Designing a minibinder for an elongation factor EFG domain

The site on this Endopterygota protein, an elongation factor EFG domain-containing protein, mixes oily side chains with charged ones and exposed backbone. A binder must cover the former while offering the latter polar partners. Every structure and outcome here comes from computation, and none from an experiment.

Target: MLEEAGLVLLEPIMQLEIVTPELHSASVIGDLGRRRAEIQEITLRKSDKIIRSLTPLSELLGYATKLRILTSGTGNFSLEFDSYRRMTCSDEQEAIRNITGF

Starting binder, 91 residues: RSEEERRELALRHLLLLFLILAEAADIDVDEDELREAVREAIAEPYPEEFVYEDGDFTISARATEDGLIEARITNRETGNSATGKMPRVDQ

Computed backbone of the complex, before any changes:
Amino acid sequence: MLEEAGLVLLEPIMQLEIVTPELHSASVIGDLGRRRAEIQEITLRKSDKIIRSLTPLSELLGYATKLRILTSGTGNFSLEFDSYRRMTCSDEQEAIRNITGF
Amino acid sequence: RSEEERRELALRHLLLLFLILAEAADIDVDEDELREAVREAIAEPYPEEFVYEDGDFTISARATEDGLIEARITNRETGNSATGKMPRVDQ
Repeated sequence: MLEEAGLVLLEPIMQLEIVTPELHSASVIGDLGRRRAEIQEITLRKSDKIIRSLTPLSELLGYATKLRILTSGTGNFSLEFDSYRRMTCSDEQEAIRNITGF
Repeated sequence: RSEEERRELALRHLLLLFLILAEAADIDVDEDELREAVREAIAEPYPEEFVYEDGDFTISARATEDGLIEARITNRETGNSATGKMPRVDQ
């Protein structure tokens, strides 16, 4: 089998930093749970929550729109690469199809 | 052979990053045009700064001291911007 030779499809895991007013933070945190995010740190700066998580890059397509809705336009985010992670079997099959479809 | 596949995968992941950043900057981009801009942003030896401008947005990229590429997309009409960092595509 192709993947048994040590070649695996990797996905980028991003350090996602979100800055949002405290009143929207619960909605933001709830949404992150749906995106395979691993929350690393939550800090409070004045009236803003700063949420740092590790989130697969593919889960963040469309995220800007969702965050805008969740925070009524007041939240923002930034991304920095963290690492590559080995994909699950089902995610790997879907990703292979998408990448080789070019 | 395998190296070419990894390079192409890395470029596709960087394109995903820029699509996410463009959405964050409220930019409606043509994916093919964005792909070309991303290829140009990473095509030359770093640490040089690369800037690509369109009437609606600016893409800039630069190498960081830790060997990553720092990317920024700015919506020129609204002033919104988004940033991200990714590994260089070294080939």

Each round swaps binder residues in the incumbent, the best design so far.

Problem: Does P45L give better predicted affinity than the starting binder has?

Solution: No, about equal. Neither side chain at this loop position steadily touches the target. Binder R12 loses target F102 without evident cost, and the incumbent stays.

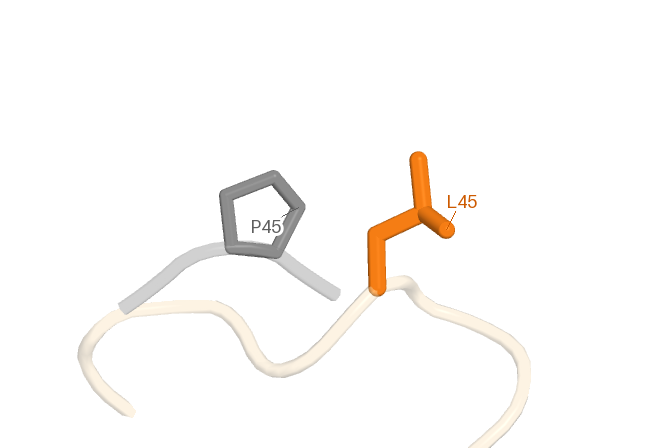
P45L with the old binder overlaid, old side chain gray and new orange; target residues, blue in close-ups, are too distant to appear. Here and below, any dashes link polar atoms that lie close in one sampled model; the text follows the consensus of the predictions, so the two can differ.

Problem: Are R12Y and L16Q likely to make the binder stickier?

Solution: Yes, likely stickier, and both carry forward. In helix 1, R12 hydrogen-bonds to target I99's backbone and touches I99 and F102. Y12 instead hydrogen-bonds to target N98 and rests against N98 and I99, a mixed surface that may suit its ring and hydroxyl. Q16 keeps leucine's contact with target L57. Neither swap earns credit alone.

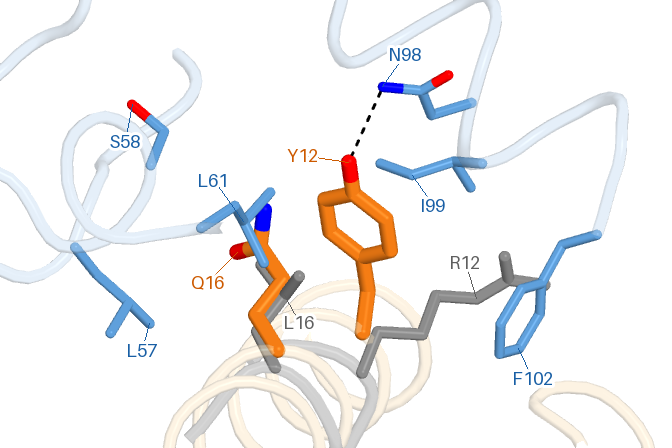
R12Y and L16Q beside target L57, N98, I99 and F102.

Problem: Is the R39P variant predicted to bind more strongly?

Solution: No, it appears comparable and is dropped. Proline in helix 2 gives up arginine's contact with target F102, while binder L9 gains target L9. The changes may be minor or may cancel.

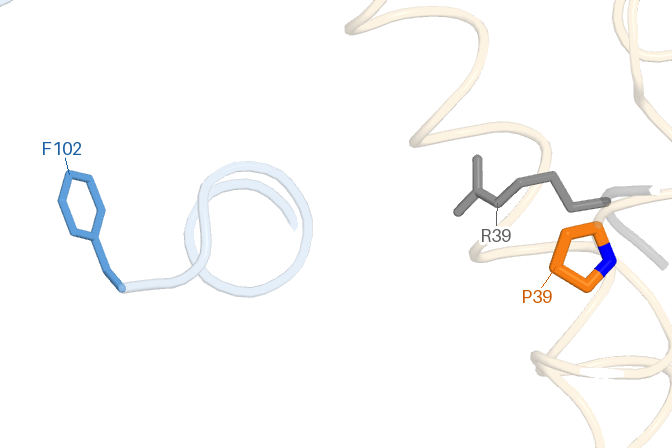
R39P near target F102.

Problem: How should D66Y with P87T rank against the incumbent in predicted binding?

Solution: Below it. Y66 removes a loop charge near the like-charged target E80 but makes no steady contact. T87 keeps proline's contacts with target F81 and Y84, adding a backbone hydrogen bond to Y84. Binder M86 loses target M14, but other contacts form, so the cause is unclear.

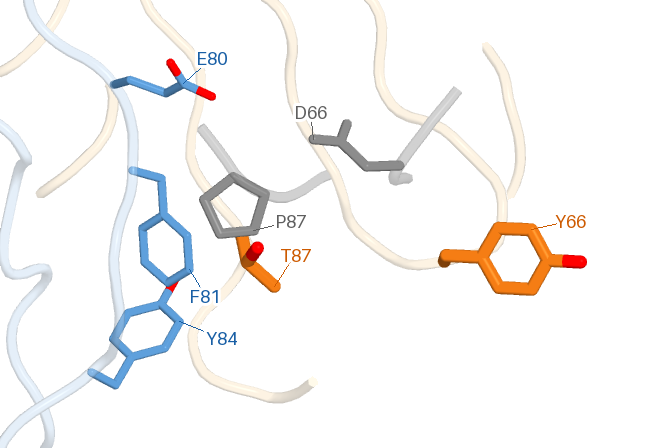
P87T and D66Y with target E80, F81 and Y84.

Problem: Is P87A alone a predicted help, a hindrance, or neither?

Solution: A help, and it joins the incumbent. Alanine meets target F81 and Y84 just as proline does, so contacts leave the gain unexplained. Freedom from proline's ring may let the loop settle better.

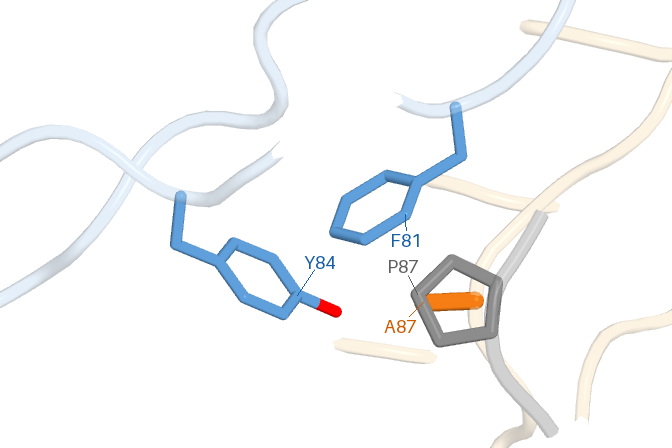
P87A against target F81 and Y84.

Problem: Do I20Q and R35V improve predicted affinity?

Solution: No, it is far poorer, with no reliable modelled complex. I20 in helix 1 nestles among target L57, L60, L61 and F77, where a polar amide plausibly lacks partners. R35 in helix 2 has no steady contact, but its swap cannot be cleared.

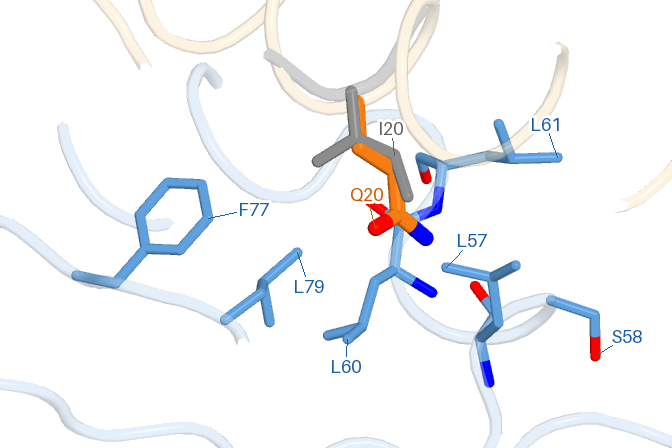
I20Q overlaid on the earlier pose, among target L57, L60, L61 and F77.

Problem: Are I20L, D26E and R39Q likely to make the binder stickier?

Solution: No, likely less sticky. L20 keeps target L60 and F77 and reaches L79, but loses L57 and L61, suggesting that shape matters alongside oiliness. Binder M86 also loses target L57. Loop residue E26 preserves the salt bridge to target R68, and position 39 stays out of steady contact.

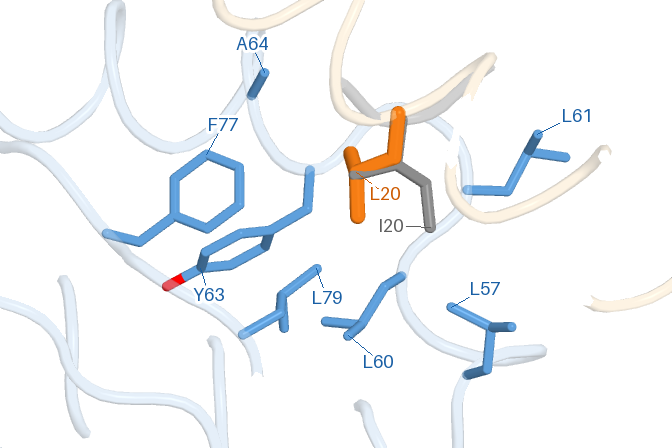
I20L with target L57, L60, L61, F77 and L79.

Problem: Is a variant with H13Y, Q16A and I20L predicted to bind more strongly?

Solution: No, it appears to bind far more weakly, and its placement is uncertain. These helix 1 swaps disturb H13 on target P12, Q16 on target L57 and I20 in the oily patch. Reshaping them together may spoil the fit.

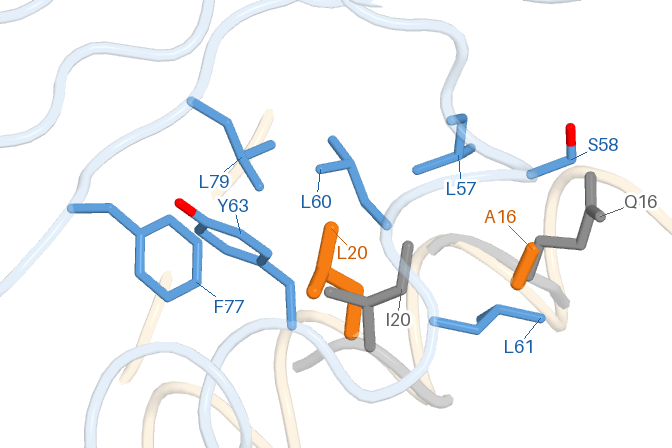
I20L and Q16A near target L57, L60, L61 and F77.

Problem: Where should R35V with G84R rank in predicted binding?

Solution: Far below the incumbent, without a dependable pose. G84 in strand 4 only grazes target L79, and a bulky, charged arginine may not fit there. However, R35V has now appeared in both this collapse and an earlier one, so it too is suspect.

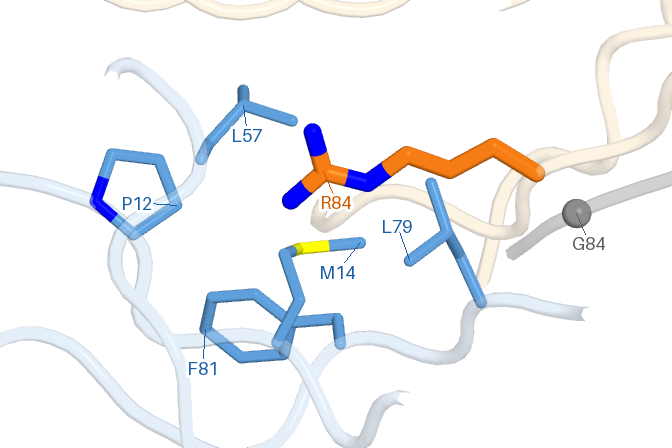
G84R overlaid on the earlier pose, near target M14, L57, L79 and F81.

Problem: What is the predicted verdict on E23Y with Q91L?

Solution: A large hindrance, leaving no trustworthy complex. E23 in helix 1 touches target G62 and A64 and hydrogen-bonds with G62, T65 and R68. An aromatic ring probably cannot replace its carboxylate. Terminal Q91 has no steady contact, making its swap the less likely cause.

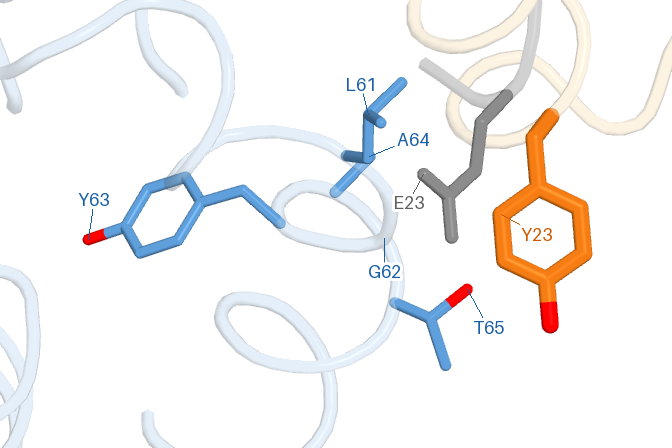
E23Y overlaid on the earlier pose, beside target G62, A64 and T65.

Problem: Do L9M and E23D give better predicted affinity?

Solution: Yes, and both carry forward. In helix 1, M9 keeps target I99 and adds target L9. D23 retains the hydrogen bonds to target T65 and R68, trades G62's backbone for A64's, and takes over the R68 salt bridge from binder D26. The shorter acid may cap the target helix more neatly, though either swap could be responsible.

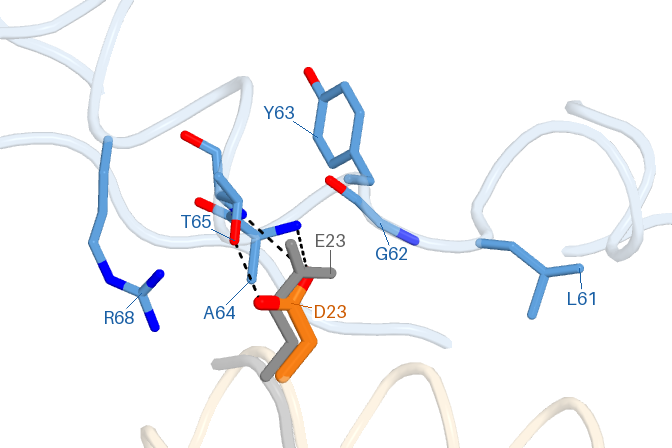
E23D with target G62, A64, T65 and R68.

Problem: Are E48G, E70L and A82Q likely to make the binder stickier?

Solution: Yes, likely stickier, and all are kept. They lie in a loop, strand 3 and strand 4, respectively, without steady target contact before or after. Any benefit is presumably indirect, perhaps through the binder's fold or charge.

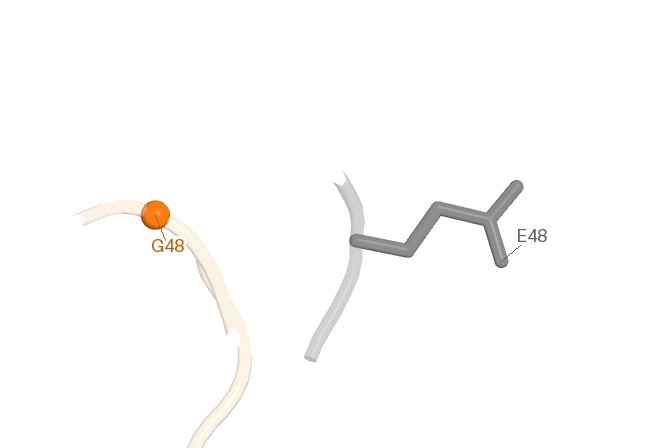
E48G with the old binder overlaid and no target residue near enough to draw.

Problem: Is the L15N and D66L variant predicted to bind more strongly?

Solution: No, it appears to bind far more weakly. N15 in helix 1 loses leucine's contact with target F102, and binder L11, R35 and R39 also let go of it. L66 contacts nothing steadily. Neither removing the like charge near target E80 nor a new salt bridge to it from binder K85 rescues the variant.

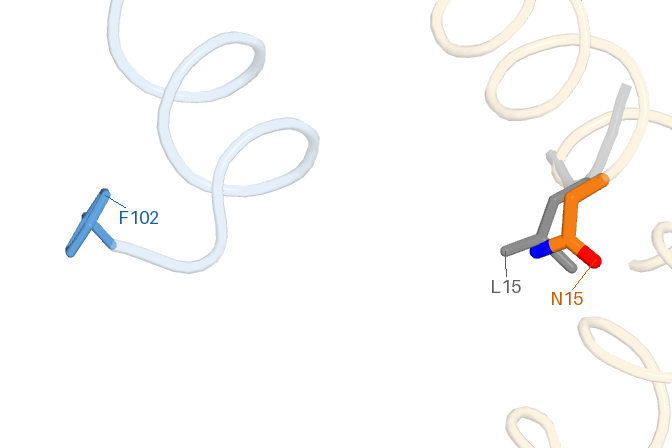
L15N near target F102.

Problem: How should S2A, Q16I and A87G together rank in predicted binding?

Solution: Far below the incumbent. Position 2 stays clear of the target, and I16 adds target L61 to L57. G87, however, loses target Y84 and scarcely reaches F81. Lost packing and a floppier loop are plausible causes, though no swap is isolated.

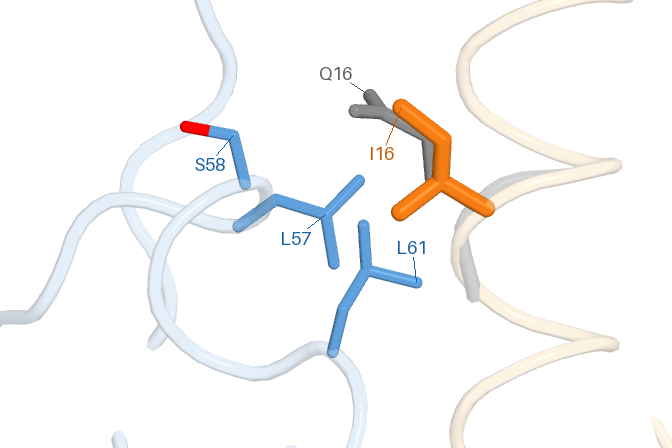
Q16I beside target L57, S58 and L61.

Problem: Are S2N and L15Q a predicted help, a hindrance, or neither?

Solution: Neither, really, so the incumbent stays. N2 makes no steady contact. Q15 loses target F102, as do binder L11 and R35, and M9 loses target I99. Losing position 15's contact therefore seems insufficient to explain the L15N and D66L result.

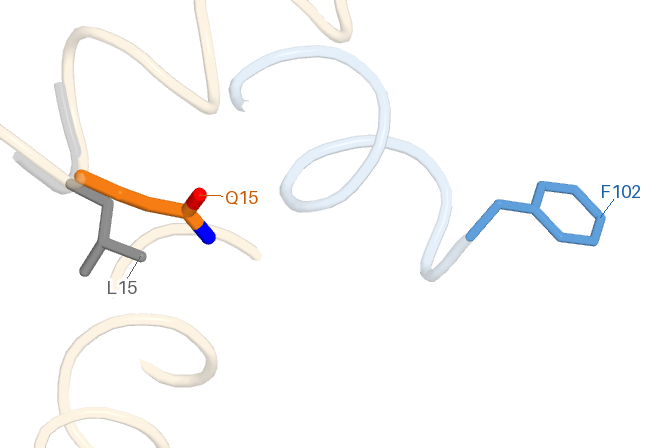
L15Q near target F102.

Problem: Do E8L, L11W and R35M improve predicted affinity?

Solution: No, it is far poorer. In helix 1, E8 brushes target I99 and F102, while L11 and helix 2's R35 lie against F102. No replacement keeps steady contact. Binder I20 also loses target L79, and binder L68 loses target F81, so despite a new hydrogen bond from D23 to target Y63's backbone, the damage may reach the core.

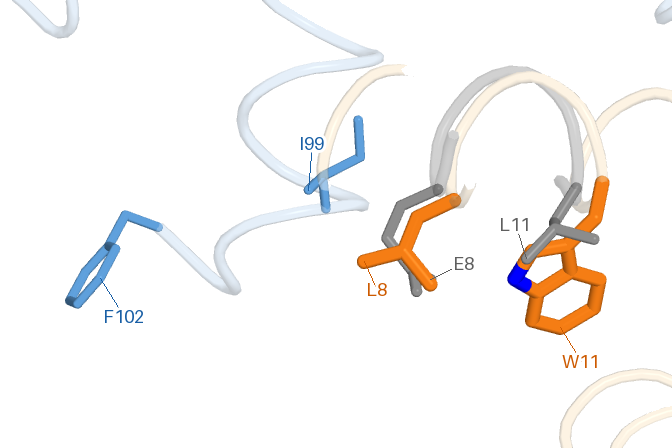
E8L and L11W near target I99 and F102.

The overall best carries L9M, R12Y, L16Q, E23D, E48G, E70L, A82Q and P87A. It is predicted to bind far better than the start, with a confidently modelled interface.

Final binder: RSEEERREMALYHLLQLFLILADAADIDVDEDELREAVREAIAEPYPGEFVYEDGDFTISARATEDGLILARITNRETGNSQTGKMARVDQ

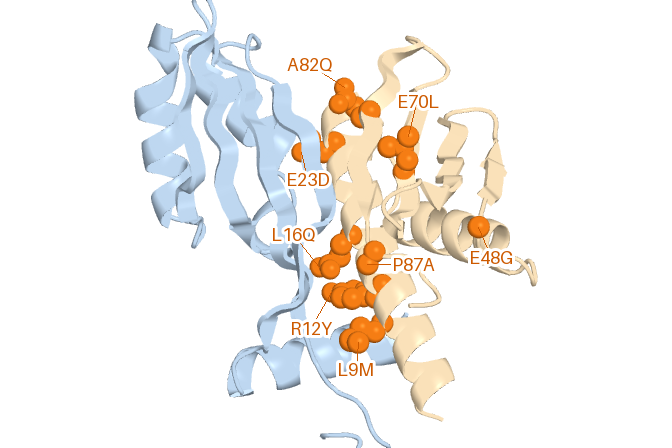
The final complex, target pale blue and binder pale orange, with changed side chains as orange spheres.

The predictions favor isoleucine at binder position 20, against target L57, L60, L61, F77 and L79, and a short acid at 23, hydrogen-bonding to target A64 and T65. Binder Y12 and M9 suit the target's N98, I99 and L9, while Q16 suffices against L57. In every version of strand 4 that is carried forward, K85 and M86 remain: the first pairs backbones with target L79 and F81, and the second covers P12, M14 and L57. Alanine is favored at 87, against target F81 and Y84.

With the caution that these swaps come in combinations, the predictions disfavor glutamine or leucine at binder position 20, tyrosine at 23, arginine at 84, glycine at 87, and hydrophobic replacements for R35 or D66.